# Mutating a minibinder against alanine racemase

The target was alanine racemase from the Rhizobium/Agrobacterium group.

Target sequence: MNSNWVCWNGKGKPIMSHGPVLEVYLDHLVDNFNFVKNMAGAGVRTGAVVKSDAYGLGLTSVAHALYKSGCELFFVASLDEALKLRQSGILASIVVFDADIKRASGEFQRQKLVAVVNDRDDLKSIASAAGSMPYYLNIETGFSRFGLDVESVTSIERDGGFRHAWPVCLFTHLACSDNPQDGTNALQREKLLTASRAFPRVPLSLTASAGLWLDPSYHMDIARIGSALYGLNNARIYPNPLTPVVKLKAPVIDVHHVPVQQSVGYGGTFRTRRSSTLGVLPIGYKHGLPWACANRISVRLGSFIVPVVGRIAMEYTTIDLTDVPDAAKGRGRIVEFLFDEFGVDELASAAGANGQEILTRLGAGCPRNHIATALRSTG

Starting binder sequence: SDDSLTLYKSKDGRYEIFVHKGEYYLYAADENLIFANVYELTKEEVEELKKAPKEEILEVMKEIVKRKQ

A model of the two together, with the target as the first chain:
């Protein structure tokens, strides 16, 4: 068993031997994108949602891997994210969800970005721009965050408010796509269709990741693939058809023996029930490992699954190695937090959180290692 | 939509003239980007298209698109 965590050589960069690492498998991201693209079918264009630094996994690395594989449409949250993509050489279409159109219209035009119009003031800013400024029109259908409702769209259309430029897409966001039986799905679809009557030939975007598992009549023209890209199973399809895109690893940095009835960690929330051997991991809630997972998760050490015991500290986590043979539990051994069927969604469940929250926090808190082809099967 | 009527459509489907609620529109799909534009045609542009021979309509549409950008 090779341990990369303690390997030093004089010719290469040091291997991080004392900290956690979040491994990001770029080919798995591409595989997930291609899987959902194929599921949506040839008549649906699929775009990659890479907002919030690609859910914490690295905006430019993730977007570039997708772009090289043929992705032609990206969704980001901000102008800054869009500029990063352009600076990295991505020439695909980029839609910016939260654009300050009034202040930024010149940059949108120079960088050939697609804006999102969420209200009447945004639409006025489009009309006031000196040249062409393509935009998605957000339709309020029941998500209750942004968008013009159908009555507003009808009123604006009647008054000639779209005469200068039609939207290049009408879109909305399903609130309950994770529940195929929820009547809200059909209501939101109907409201989008009603608004679309003012704009013949303009494509529609109704679904994000979970919506692709609804009846095909929900797929429309453009799908916005976020959570599924990152292997998150928001549609709750079992077994999960998506490929995990991250692994979370940390070395054992200390191994020590404690007697029976020994308190472990802050607050004494765990007490040993036998003479025990404990391991210390250099990962805590500073790195995005959820505090709420205290005493509720296990890790894998080689072929062994061992419990996390005691509170998760800011920088450290304790594991119970008592049942691991001495040959397998020494300092420098690598543990995995995500293994077998226990992925990001399961860690989130243990923490009372959702997978997106966990992923973004791990990505922000851990050093990231982007892996393009290390474990690719040739077939 | 139920309330539109196609008057002309290019073979590749990238250009179309249609009527919607009594107004004339020009649809032009972007070959290199994942969207299309719809432009309302002026009366002058409509007359320009009506006077064009059938084999020249597409080129007139492309000229109008350039003027709209």
């Amino acid at each position: 068993m090779n341990s990369n965590w303690v390997c030093w050589n004089g010719k290469g960069k040091p291997i991080m031997s004392h900290g956690p690492v979040l491994e990001v498998y770029l080919d798995h991201l591409v595989d997930n994108f291609n899987f959902v693209k194929n599921m949506a079918g040839a008549g649906v264009r699929t775009g990659a949602v890479v907002k919030s630094d690609a859910y914490g996994l690295g905006l430019t690395s993730v977007a570039h891997a997708l772009y090289k594989s043929g992705c032609e449409l990206f969704f980001v949250a901000s102008l800054d994210e869009a500029l990063k993509l352009r600076q990295s050489g991505i020439l695909a279409s980029i839609v910016v969800f939260d654009a300050d159109i009034k202040r930024a219209s010149g940059e949108f035009q120079r960088q050939k970005l697609v804006a999102v119009v969420n209200d009447r003031d945004d639409l006025k800013s489009i009309a006031s721009a000196a040249g062409s400024m393509p935009y998605y029109l957000n339709i309020e259908t029941g998500f209750s965050r942004f968008g013009l409702d159908v009555e507003s769209v009808t009123s604006i259309e009647r008054d000639g408010g779209f005469r200068h430029a039609w939207p290049v897409c009408l879109f909305t966001h399903l609130a309950c796509s994770d529940n195929p039986q929820d009547g809200t799905n059909a209501l939101q679809r109907e409201k989008l269709l009603t608004a679309s009557r003012a704009f013949p030939r303009v494509p529609l975007s109704l679904t994000a990741s979970a919506g692709l598992w609804l009846d095909p009549s929900y797929h429309m023209d453009i799908a916005r693939i976020g959570s599924a890209l990152y292997g998150l199973n928001n549609a709750r399809i079992y077994p999960n058809p998506l490929t995990p895109v991250v692994k979370l690893k940390a070395p054992v940095i200390d191994v020590h023996h404690v007697p029976v009835q020994q308190s472990v960690g802050y607050g004494g929330t765990f007490r040993t029930r036998r003479s025990s051997t404990l391991g210390v991991l250099p990962i805590g809630y500073k790195h995005g490992l959820p505090w709420a997972c205290a005493n509720r998760i296990s890790v894998r050490l080689g072929s062994f699954i061992v419990p996390v015991v005691g509170r998760i500290a800011m920088e450290y986590t304790t594991i119970d190695l008592t049942d691991v043979p001495d040959a397998a539990k020494g300092r420098g051994r690598i543990v995995e937090f995500l293994f077998d069927e226990f992925g990001v969604d399961e860690l989130a469940s243990a923490a009372g959180a959702n997978g997106q929250e966990i992923l973004t926090r791990l990505g922000a808190g851990c050093p990231r290692n982007h892996i393009a082809t290390a474990l690719r099967s040739t077939g | 939509s139920d309330d539109s009527l196609t008057l002309y459509k290019s073979k590749d489907g990238r250009y179309e003239i249609f009527v919607h609620k009594g107004e004339y529109y020009l649809y032009a799909a972007d070959e290199n980007l994942i969207f299309a534009n719809v432009y309302e045609l002026t009366k002058e542009e409509v007359e320009e298209l009506k006077k064009a021979p059938k084999e020249e309509i597409l080129e007139v549409m492309k000229e109008i698109v350039k003027r709209k950008q």

All structures and binding outcomes described here were computed, and none was measured in an assay.

## 1. V38M

The predicted binding change for V38M was a decrease. In the starting design, V38 sat on the binder's fourth strand and packed against the target's W166. With methionine there, the binder could not be placed reliably, so its new contacts were unknown. Valine's branched side chain suits a strand, and a longer, more flexible one may have given the tryptophan a less settled surface. The starting design remained the template.

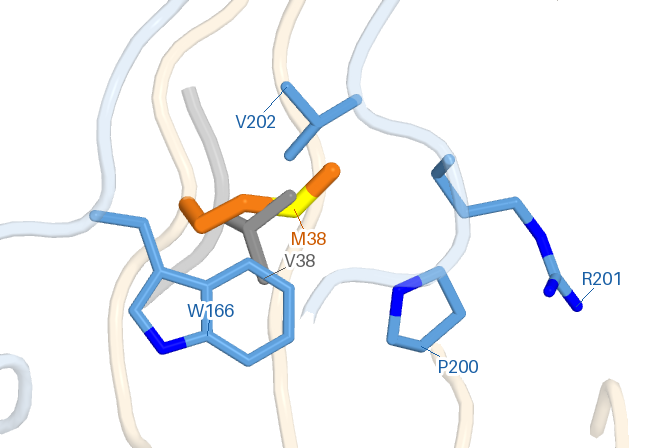
V38M, with the old side chain in gray, the new one in orange, and target residues W166, P200, R201 and V202 in blue. In every panel, a dashed line is a polar contact in that particular model; the text counts only contacts that most of the models share.

## 2. A36F

Predicted affinity following A36F turned out far lower. A36, also on the binder's fourth strand, had only grazed the target's V168, and this mutant too had no dependable binding position. A plausible explanation is that the phenyl ring needed much more room than the site offered. The mutation was dropped.

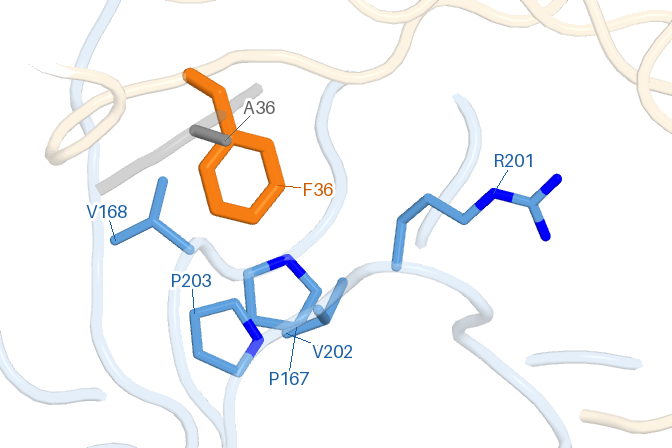
A36F beside target residues P167, V168, R201, V202 and P203.

## 3. E40L

Introducing E40L into the binder decreased its predicted affinity for the target. Further along the fourth strand, E40 had rested against the target's R163 and formed a salt bridge with it. Leucine has no charge to pair with arginine, which may explain the loss, although the mutant's placement was too uncertain to show its contacts. The template kept E40.

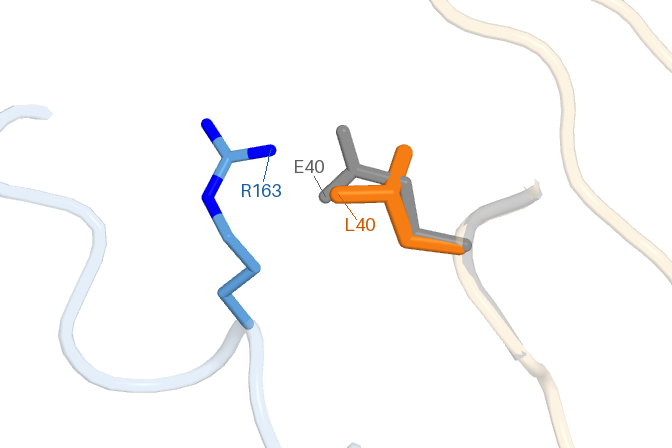
E40L near target residue R163, with the mutant overlaid on the earlier design's pose.

## 4. L5E

For L5E, the computed change in binding was an increase. L5, on the binder's first strand, had made no lasting contact with the target, whereas glutamate brushed the target's R201. The binder's D2 also gained a salt bridge to R201, while its I34 stopped packing against the target's L73. Extra negative charge near the arginine may have helped, though the new salt bridge came from a neighbor of the mutated residue. This mutant became the template.

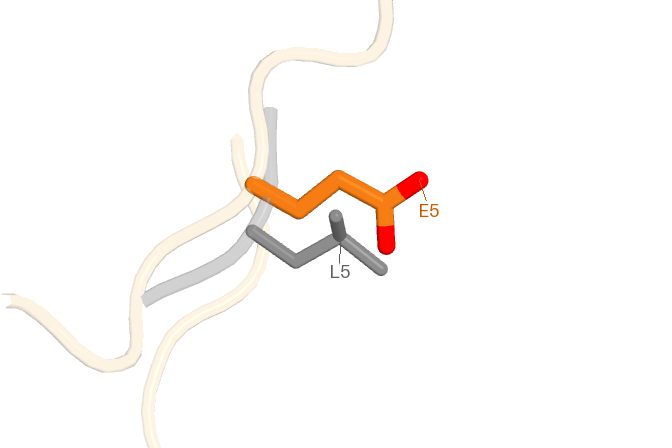
L5E, with no target residue near enough to be shown.

## 5. F35L, A36I, V38I and K51S

Modelled affinity after the combination of F35L, A36I, V38I and K51S came out higher. In a binder loop, F35 had packed against the target's P134 and V168, and leucine retained only V168. On the fourth strand, I36 lightly met the target's P134 as well as V168, while I38 kept valine's contact with the target's W166 and also reached R201. Position 51, in the binder's first helix, had no stable contact before or after.

The binder also shifted on the target. Its N32 gained a backbone hydrogen bond to the target's R45 and packing against E72, and its N37 formed a hydrogen bond to the target's S132. In exchange, the binder's D2 lost its salt bridge to R201, and its F18 came off the target's P200.

No single mutation could be credited. Still, isoleucine was accommodated in this combination at positions where phenylalanine and methionine had fared poorly, which suggests that the strand suited compact, branched side chains. All four mutations entered the template.

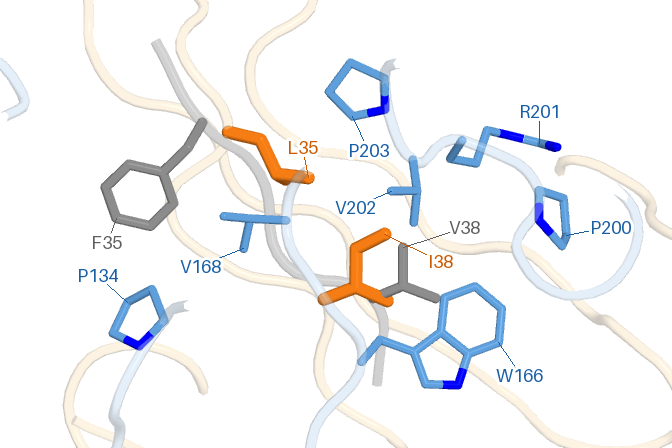
F35L and V38I among target residues including P134, W166, V168 and R201.

## 6. E48K

Introducing E48K left the binder's predicted affinity about the same. Neither glutamate nor lysine at this position in the first helix made sustained contact with the target, which probably explains why even a charge reversal mattered so little. The template kept E48.

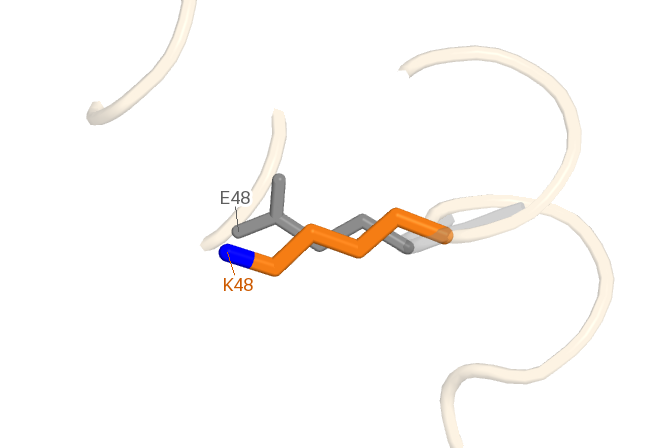
E48K, with no target residue within drawing distance.

## 7. I17V

The predicted effect of I17V on binding was an increase. This residue on the binder's second strand had no persistent target contact as either isoleucine or valine. The only contact change was that the binder's I38 no longer packed against the target's R201, so the contacts did not explain the gain. A small adjustment within the binder's own fold is one possibility. V17 was carried forward.

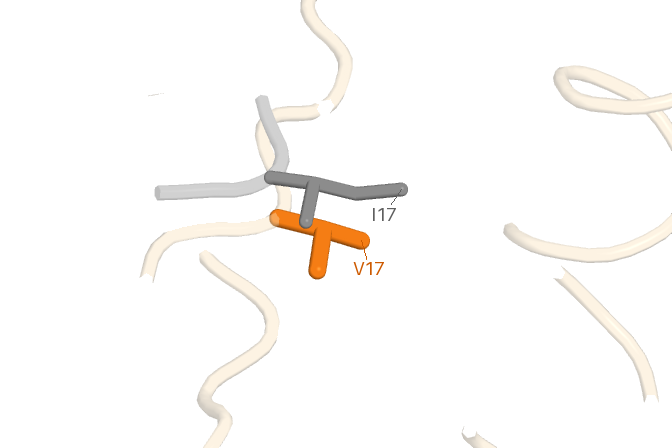
I17V, with no target residue close enough to appear.

## 8. F18V

Computed affinity following F18V proved far lower. From the binder's second strand, F18 had lain against both W166 and R201 of the target, but valine reached only R201. The binder's E16 also lost its packing against R201, and its K21 lost a salt bridge to the target's E157. A new hydrogen bond from the binder's Y27 to the backbone of the target's P200 did not make up the difference.

An aromatic ring offers a broad face to tryptophan and arginine side chains, and valine was probably too small to span the two. F18 stayed in the template.

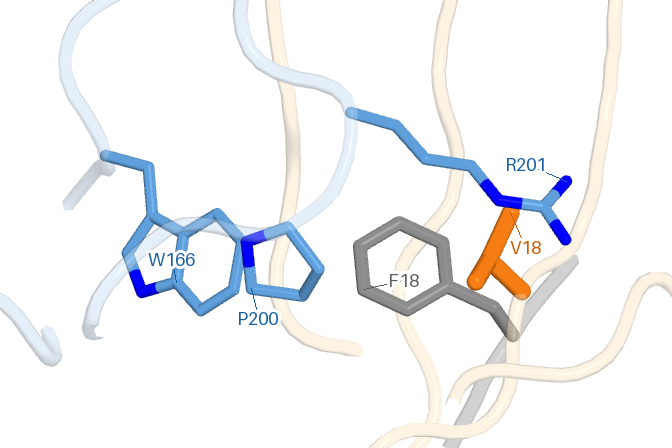
F18V with target residues W166, P200 and R201.

## 9. S4E

Putting S4E into the binder left its modelled affinity essentially unchanged. S4, on the first strand, had packed against the target's P200 and hydrogen-bonded to R201, while glutamate only skimmed both. Either those contacts contributed little, or attraction between the new negative charge and the arginine offset their loss. The mutation was not kept.

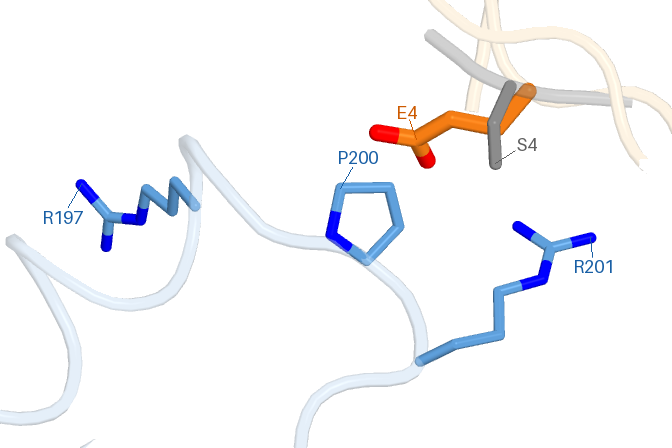
S4E near target residues R197, P200 and R201.

## 10. E16L

The computed binding change for E16L was a decrease. E16, on the binder's second strand, had both packed against the target's R201 and formed a salt bridge with it. Leucine made only glancing contact. As with E40L, replacing an arginine's acidic partner with a hydrophobic residue seemed to remove a useful charge pair. The template retained E16.

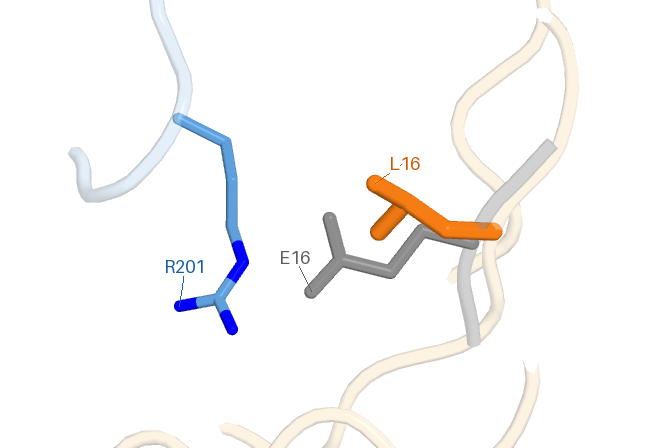
E16L next to target residue R201.

## 11. I34L

Predicted affinity after I34L turned out far lower. In the binder's loop, I34 had nestled against the target's R45, E72 and S93. Leucine kept R45 and E72 but traded S93 for L73. Elsewhere, the binder's L35, I36 and I38 gained packing against the target's P134, P203 and R201, respectively, while its N37 lost the hydrogen bond to S132.

Leucine and isoleucine differ only in where they branch, so the result suggests a site sensitive to shape, where a poorer fit outweighed added packing elsewhere. I34 was kept.

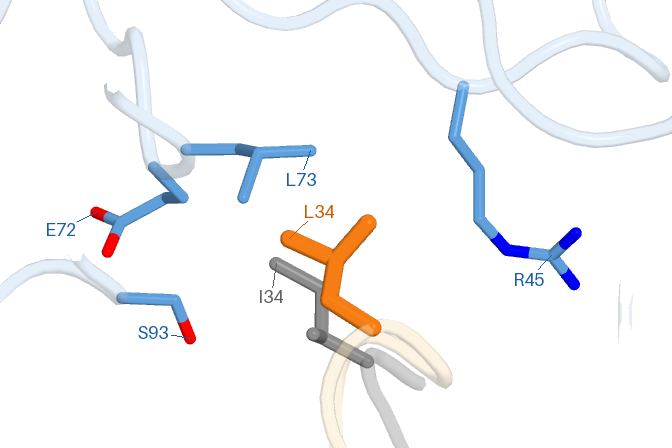
I34L with target residues R45, E72, L73 and S93.

## 12. N37A

Introducing N37A into the binder increased its predicted affinity. On the fourth strand, N37 had hydrogen-bonded to the target's S132, while alanine merely grazed the target's V168. However, the binder's Y39 took over as the hydrogen-bond partner of S132, and its I38 regained packing against the target's R201. The salt bridge between the binder's K21 and the target's E157 was lost.

The smaller side chain may have let its neighbors settle more favorably against the target. This mutant became the template.

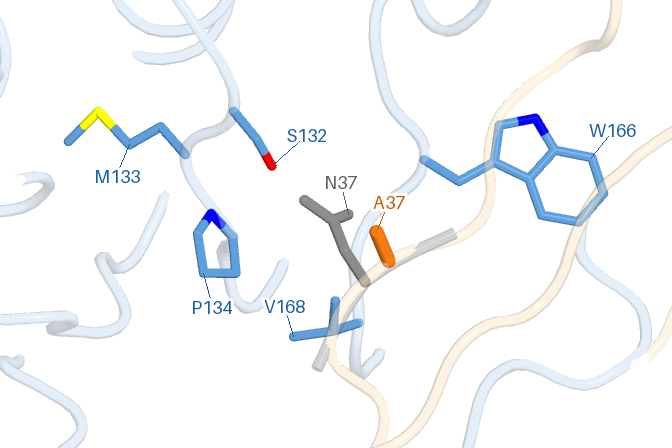
N37A among target residues S132, M133, P134, W166 and V168.

## 13. K68R

For K68R, the modelled change in binding was negligible. K68, in the binder's second helix, had lightly touched the target's S132. Arginine also brushed the target's G131 and H164, but these contacts were apparently too faint to matter. The template kept lysine.

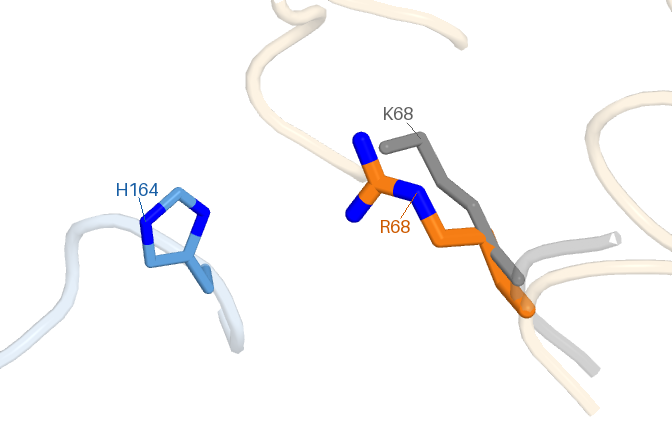
K68R near target residue H164.

## 14. L33G

Computed affinity following L33G came out about the same. Both leucine and glycine at this binder loop position made only marginal contact with the target's R45. Removing the whole side chain was tolerated here, right beside the sensitive I34, which suggests that L33 contributed little. The mutation was not adopted.

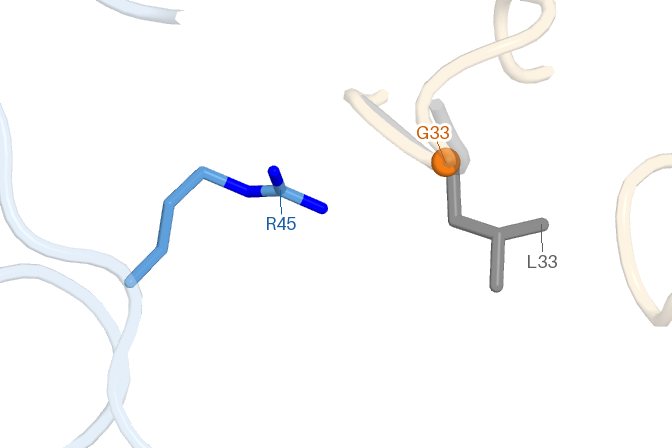
L33G beside target residue R45.

## The final design

The best design was mutant 12, which carried L5E, I17V, F35L, A36I, N37A, V38I and K51S. It was predicted to bind far better than the starting design, and its interface was modelled with confidence.

Final binder sequence: SDDSETLYKSKDGRYEVFVHKGEYYLYAADENLILIAIYELTKEEVEELKSAPKEEILEVMKEIVKRKQ

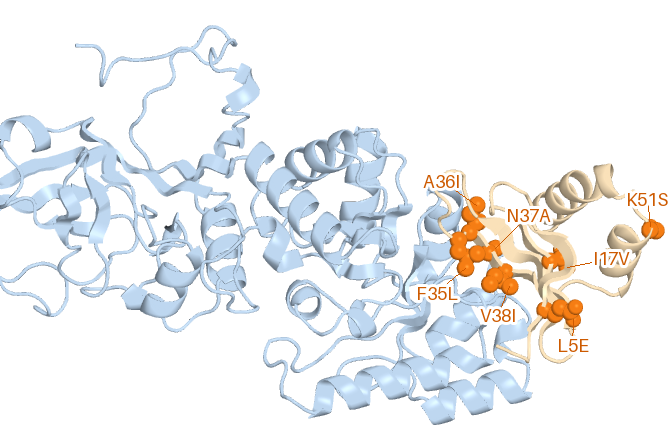
The final complex, with the target in pale blue, the binder in pale orange, and side chains that differ from the start as orange spheres.

## What this target wants from a binder

The predictions favored a binder sheet that covered the target's W166 and R201. An aromatic ring at binder position 18 and a branched hydrophobic residue at 38 met both, while a glutamate at 16 paired with R201. The binder's S4, T6, H20, Y25 and Y27 completed this patch, and an acidic residue at 5 helped. Glutamate was also preferred over leucine at 40, although in the final model it packed against the target's R163 without a salt bridge.

At a second patch, the predictions favored isoleucine at binder position 34 against the target's R45, E72 and S93, supported by the binder's N32. Between the patches, the best design had leucine at 35 against the target's V168, isoleucine at 36, a small residue at 37, and tyrosine at 39 bonding to the target's S132.

The changes to avoid most, by predicted affinity, were shrinking F18, swapping I34 for leucine and placing a bulky ring at 36. Methionine at 38 and leucine at 16 or 40 were also unfavorable, while the mutations tried at 4, 33, 48 and 68 made little difference.